Fitting an antibody to a SnoaL-like protein

How can one binding surface satisfy both oily side chains and charged ones? That was the problem at this site on a SnoaL-like domain-containing protein from Hyphomicrobiales, where leucines and aromatic rings lay among aspartates and arginines. Covering a nonpolar patch is usually rewarded, but covering a charge is costly unless a polar partner takes the place of water.

The target sequence was: MSGRLTIEKVLGAVDAYISGVARQDREALIRLFAGTAHITGIDEGTMVSVPRDRWIEAVCAPERAGAGSLDYRITSLDVAETVAVVVVRTFYGSFAYADVLTLLGEQDAVRVTGKTFHQYDATADQTPDLLI

The starting antibody Fv was: VH: DVQLQESGPSLVKPSQTLSLTCSVTGDLILLAPWSWIRKFPGNRLEYMGFVLVTGTSYYNPSLKSRISITRDTSKNQYYLDLNSVTTEDTATYYCANNPGTYWGQGTLVTVSA VL: DIVLTQSPATLSVTPGNSVSLSCRASQSIYVFLHWYQQKSHESPRLLIKYRSTLLSGIPSRFSGSGSGTDFTLSINSVETEDFGMYFCQQARLFFQTFGGGTKLEIK

In silico complex, binder last:
């Protein structure tokens, strides 16, 4: 079945997300995120829902160079045929995050259809003990 | 309860390849990056490299021509191969996660004729 | 390449006194600095990640501070179990580096 997701494809999407942010690789992030994706969460007390292109411009801004990290951990992963959800603990700027990514398989490609995040205090390490 | 254990030879001859295994229990190596680090006589630490969840590896540039870090997710193990060793590669070798909240006990590898 | 310079190389202290250990980076590493302790015949132990985040189970007498290129590990009222080597590690770039270490020893 074309578009069926595998664990390897989901891990590839996570790597592309983490590395794309760390390298400020605009084209890689455009290829990974669906054009209709939103990035949604509570950012320092304020709810935001940012369209993909605005979010890419923000993380790829020159003043944010070096804000991304290759220190990450997958805490939950579930694959159902052409869709998947993955939770990744990440670090960006001065904050740790739990990023919930929704994924869709399309032929030979994997798309992130949305990201919902929780922002932790930068001085706190709140690694969850549960995968759900 | 995450545990890491290095295994491999304790003595390697110059020009040979040093090969080590890190066995991980209590965690899945496919979920995070994993590292190799070594400590030389004289208490100097060197970060050797790490492997990502996809199997892609990044290496210390000083080692890039000689080093390979690979993994086998079905065995939950990852590996270090260091080619063409010299006596200057004598060190205690550690496997660790990143950042290093869990470390193996370390294994001393001596490179000697 | 980012070089980390730790100073002093050796610090002699009487238990009960406070100390500060320095780590300087050759270029800005934001907050991507970790501190480790290594006692004789033991593996390194992560004390502080991302400049100032104290790991669970590490005594509160340890703290980290700094920014950009200048970072400090502080130990308030040193205890006898604190003697050993201390290393900083930077993780800003794709390949990471360690400082040369500071030996904390009894005076």

Every structure and every effect on binding described here came from a computer model, and none was measured. Residues are numbered sequentially along each chain. Antibody residues are marked heavy or light, and all others belong to the target.

At the outset, the heavy chain lay against helix residues Leu11 and Asp15 and the strand from Asp71 to Ile74. The light chain covered Phe91 and nearby loops. Each variant carried two replacements and was compared with the current lead, initially this starting design.

The first variant, heavy Pro33→Lys with light Tyr50→Phe, came out far behind in the prediction. Heavy Pro33 had rested on Tyr72, while light Tyr50 had touched Phe91 and hydrogen-bonded to Asp71. Phenylalanine lacks the hydroxyl for that bond, and lysine replaces a rigid ring with a flexible, charged chain. The model found no reliable placement for the antibody, so these remained only possible causes.

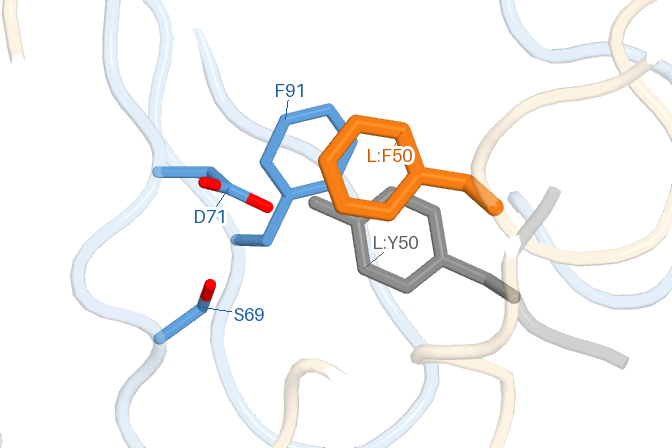
Light Tyr50→Phe near Ser69, Asp71 and Phe91, with the old side chain gray, the new one orange and target residues blue. Each close-up shows one of several predicted models, with close polar atoms joined by dashes; only those that persist from model to model count as bonds in the text.

Heavy Leu30→Ala with heavy Pro33→Val was also computed to be strongly unfavorable. The original residues had met Leu11 and Tyr72, respectively, and the variant gave no trustworthy complex. Shortening the leucine may have sacrificed nonpolar contact, while removing the proline may have loosened CDR-H1.

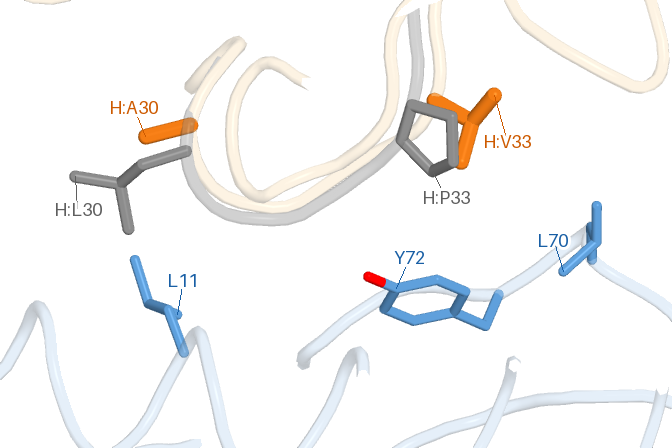
Heavy Pro33→Val and heavy Leu30→Ala near Leu11, Leu70 and Tyr72.

Combining heavy Leu31→Val with light Tyr30→His was predicted to be very harmful. Heavy Leu31 had lain against Ile74, their backbones hydrogen-bonded, and light Tyr30 had touched Gly66 and bonded to the Ala65 backbone. Both new side chains were shorter and perhaps fell short of their partners, but the binding geometry was too uncertain to tell.

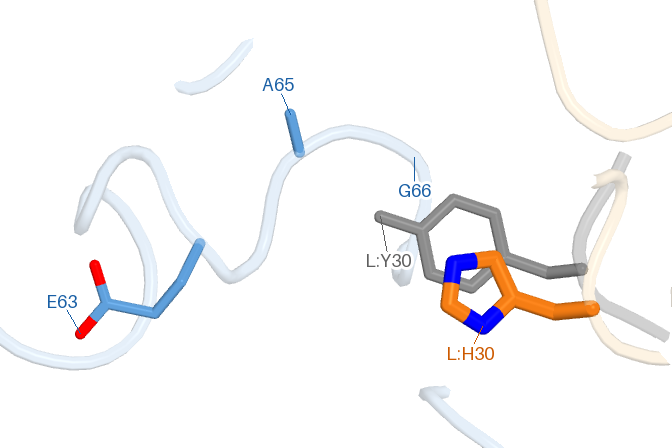
Light Tyr30→His near Glu63, Ala65 and Gly66.

Heavy Thr54→Ser with light Thr53→Ile came out ahead in the prediction and became the current lead. Heavy Thr54 had touched Leu11 and hydrogen-bonded to Asp15. Serine gave up Leu11 but kept that bond and added one involving the backbone, while heavy Leu52 also reached Asp15. Losing a methyl group may have let the loop settle around the carboxylate. Light residue 53 traded Thr123 and Ala124 for Phe91 and Asp125, so new nonpolar contact could also have contributed.

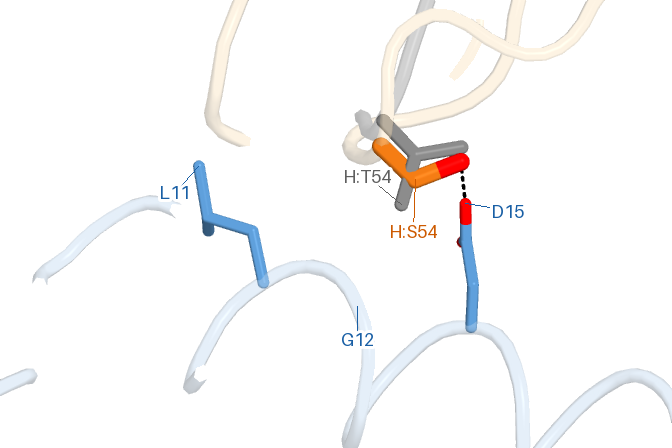
Heavy Thr54→Ser near Leu11, Gly12 and Asp15.

Next, heavy Asn98→Lys with light Leu54→Arg was computed to be favorable, and both were carried forward. The old residues had only grazed the target. Heavy Lys98 now lay along Leu70 and formed a salt bridge with Asp71, and light Arg54 formed another with Asp125. Long, positive side chains plausibly suited these acidic spots. Heavy Pro99 and light Lys49 also picked up Ile132, although the light chain lost contacts elsewhere.

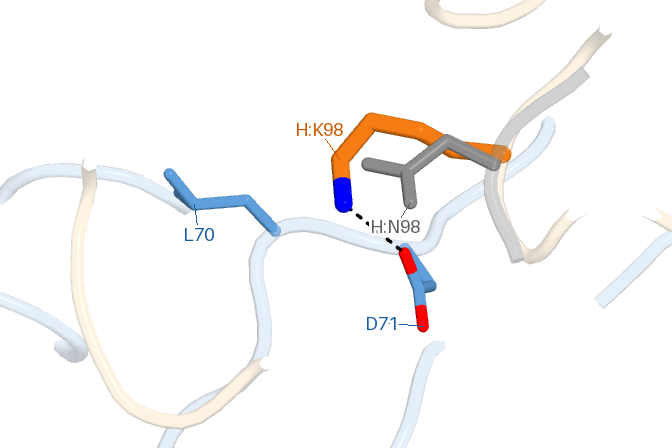
Heavy Asn98→Lys near Leu70 and Asp71.

With heavy Phe50→Ile and heavy Ser54→Tyr, the design fell far behind in the prediction. Heavy Phe50 had covered Leu70, and heavy Ser54 had held Asp15. No dependable complex emerged. A tyrosine ring might have crowded the helix, or isoleucine might have left Leu70 poorly covered.

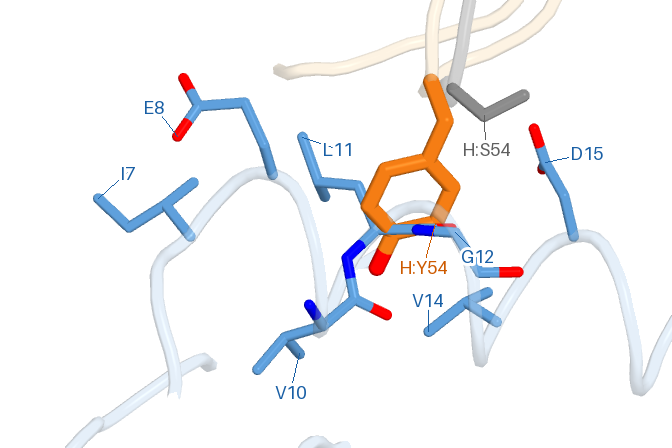
Heavy Ser54→Tyr, overlaid on the earlier design's pose, near Leu11, Gly12 and Asp15.

Heavy Leu31→Phe with light Tyr50→Gln was predicted to be harmful. The phenylalanine preserved both the backbone bond and the contact with Ile74, and added Leu11. The glutamine still touched Phe91 but lost the tyrosine's hydrogen bonds to Ser69 and Asp71, and light Phe32 slipped off Phe91. Those light-chain losses seemed the likelier cause.

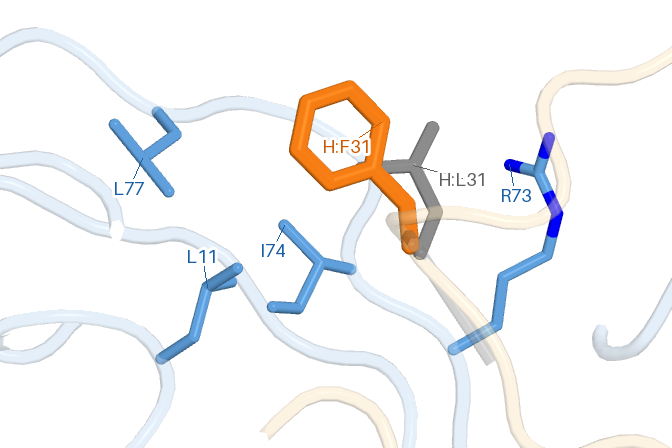
Heavy Leu31→Phe near Leu11, Arg73, Ile74 and Leu77.

The pairing of heavy Ser54→Met and heavy Thr101→Asn was computed to be unfavorable. Methionine spread across Glu8, Leu11 and Gly12 and kept the backbone bond to Asp15, but had no hydroxyl to offer it. Heavy residue 101 lost a faint contact with Leu131. Elsewhere, heavy Val53 left Ile74, heavy Lys98 left Leu70, and the light Arg54 salt bridge opened. Touching more of the helix apparently did not compensate.

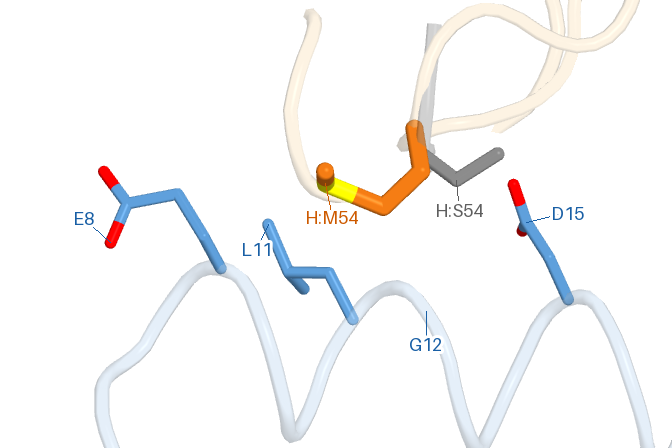
Heavy Ser54→Met near Glu8, Leu11, Gly12 and Asp15.

Heavy Lys98→Asp with light Ser56→Arg proved strongly unfavorable in the calculation, which could not place the antibody with confidence. Light Ser56 had merely brushed Asp129, whereas heavy Lys98 had paired with Asp71. Turning that attraction into repulsion was the more obvious suspect.

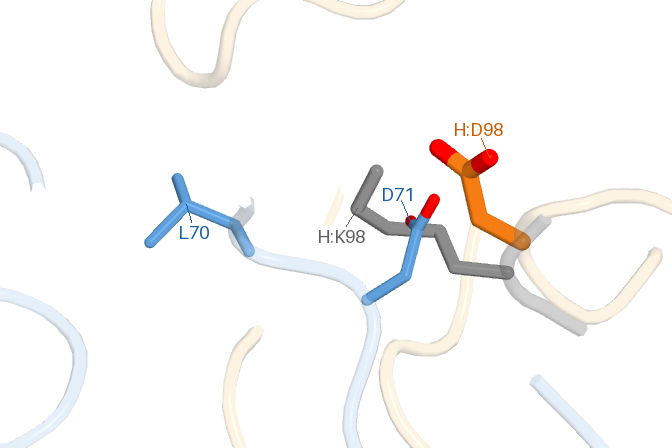
Heavy Lys98→Asp, overlaid on the earlier design's pose, near Leu70 and Asp71.

Heavy Leu30→Tyr with heavy Pro99→Ala was predicted to be helpful, and this variant became the current lead. Tyrosine touched Leu11 as leucine had. Alanine gave up proline's contact with Asp71 and only skimmed Ile132, so the direct contacts did not explain the gain. However, heavy Lys98 acquired a hydrogen bond to the Leu70 backbone, and light Tyr30 regained Gly93. Removing the proline may have freed the neighboring lysine to settle in.

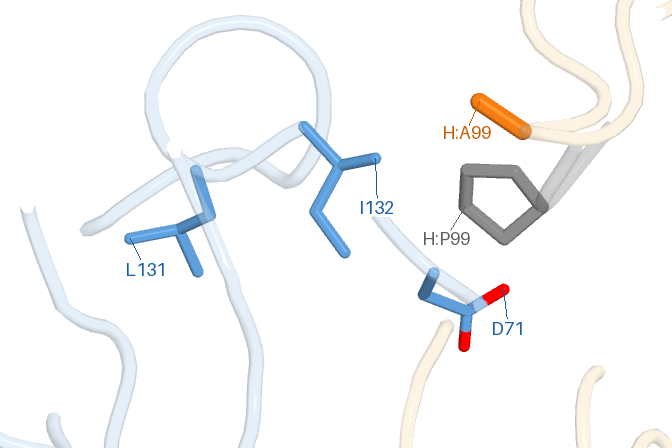
Heavy Pro99→Ala near Asp71, Leu131 and Ile132.

The variant with heavy Leu31→Asp and heavy Ala32→Thr came out far behind in the prediction, without a credible bound arrangement. The old residues had sat against Ile74 and Arg73, respectively. A carboxylate is a poor partner for isoleucine, and the branched threonine may have crowded the strand.

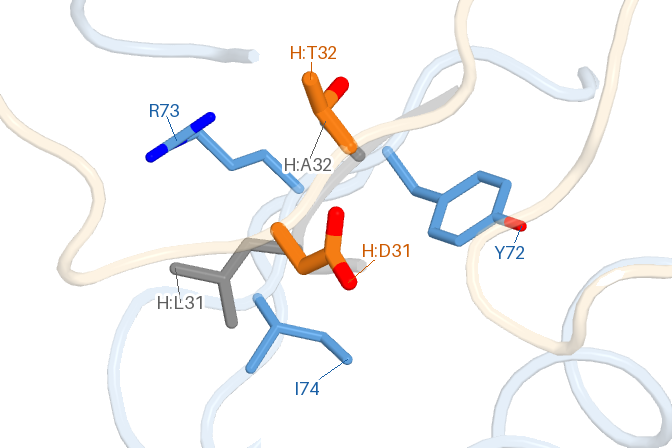
Heavy Ala32→Thr and heavy Leu31→Asp, overlaid on the earlier design's pose, near Tyr72, Arg73 and Ile74.

For heavy Ser54→Asp with light Leu55→Ala, the predicted effect was very harmful. Serine's hydrogen bonds to Asp15 gave way to two negative charges side by side, and the alanine lost leucine's marginal contacts with Thr127 and Pro128. The antibody shifted, pulling heavy Leu52 off Tyr72 and heavy Val53 off Ile74, and breaking the bond from heavy Lys98 to Leu70. Repulsion probably drove the disruption.

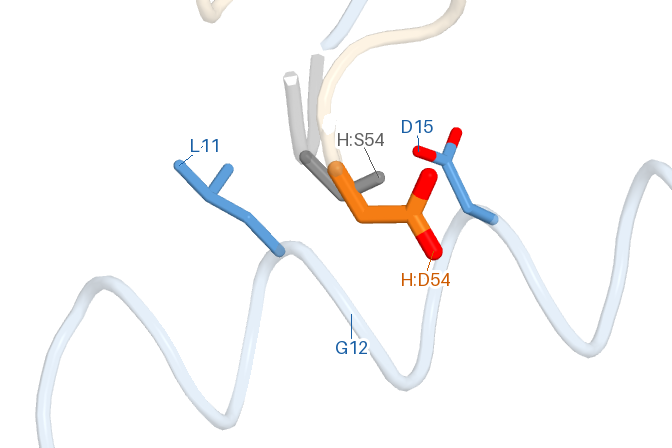
Heavy Ser54→Asp near Leu11, Gly12 and Asp15.

Light Tyr50→Leu with light Leu93→Arg came out behind in the prediction. The new leucine kept Phe91 but lost Ile132 and the hydrogen bond to Asp71. The arginine found no lasting partner where its predecessor had touched Ala22. Heavy Lys98 again lost its bond to Leu70, and new heavy-chain contacts with Asp15, Asp71 and Arg73 apparently fell short of making up the difference.

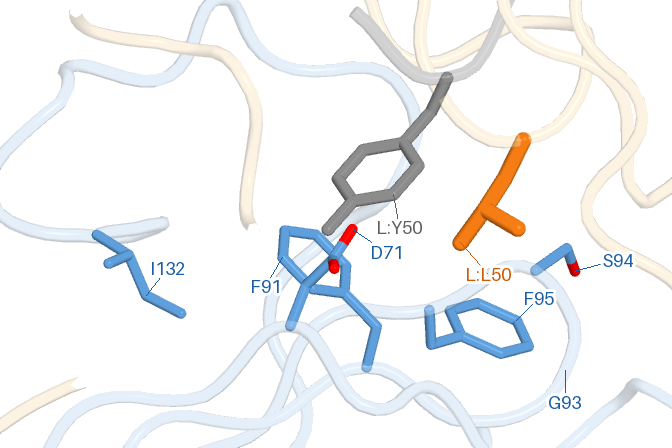
Light Tyr50→Leu near Asp71, Phe91 and Ile132.

Heavy Leu31→Arg with heavy Val53→Asn was computed to be strongly unfavorable. The arginine kept its hold on Ile74 and added hydrogen bonds to the Ile74 and Thr75 backbones, but brought positive charge close to Arg73. The asparagine added a bond to Tyr72 while losing valine's contacts with Val14 and Ile74. Heavy Ala32 and heavy Leu52 lost contacts too. The extra hydrogen bonds seemed to be outweighed by repulsion and poorer nonpolar packing.

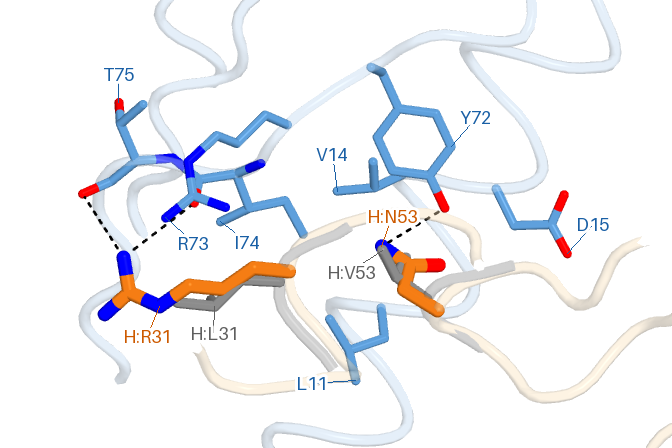
Heavy Val53→Asn and heavy Leu31→Arg near Leu11, Val14, Tyr72, Arg73 and Ile74.

The best design overall therefore carried heavy Leu30→Tyr, Thr54→Ser, Asn98→Lys and Pro99→Ala, with light Thr53→Ile and Leu54→Arg. It came out far ahead of the start in the prediction, with a confidently modelled interface.

Its sequence was: VH: DVQLQESGPSLVKPSQTLSLTCSVTGDLIYLAPWSWIRKFPGNRLEYMGFVLVSGTSYYNPSLKSRISITRDTSKNQYYLDLNSVTTEDTATYYCANKAGTYWGQGTLVTVSA VL: DIVLTQSPATLSVTPGNSVSLSCRASQSIYVFLHWYQQKSHESPRLLIKYRSIRLSGIPSRFSGSGSGTDFTLSINSVETEDFGMYFCQQARLFFQTFGGGTKLEIK

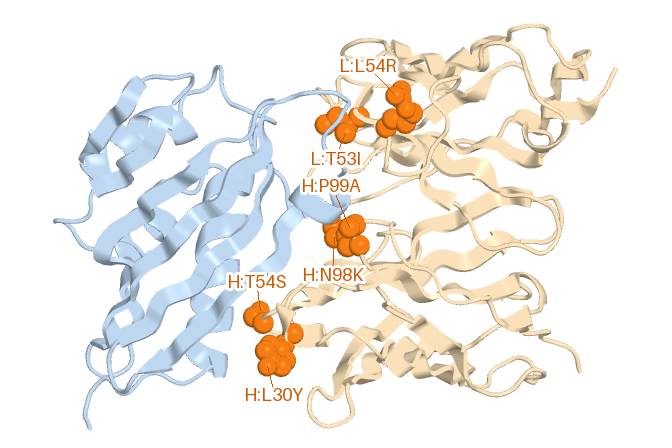
The final complex, with the target pale blue, the antibody pale orange and side chains that differ from the start as orange spheres.

What did this target want? Because replacements came in pairs, each single-position preference remained an inference. The predictions favored nonpolar cover for Leu11, Val14, Tyr72 and Ile74, supplied by heavy Tyr30, Leu31, Pro33, Leu52 and Val53, with backbone hydrogen bonds from heavy Leu31 and Val53 to the strand. They favored aromatic rings against Leu70 and Phe91, from heavy Phe50 and light Phe94, Phe32 and Tyr50.

For the charges, the predictions favored a small hydroxyl at heavy 54 for Asp15, both heavy Lys98 and the light Tyr50 hydroxyl for Asp71, and retention of heavy Asp27 opposite Arg73. The bridge from light Arg54 to Asp125 did not persist in the final model and looked less central. The changes to avoid, as computed, were bulk at heavy 54, loss of light Tyr50, charged or polar groups against the Ile74 patch, and like charges beside Asp15, Asp71 or Arg73.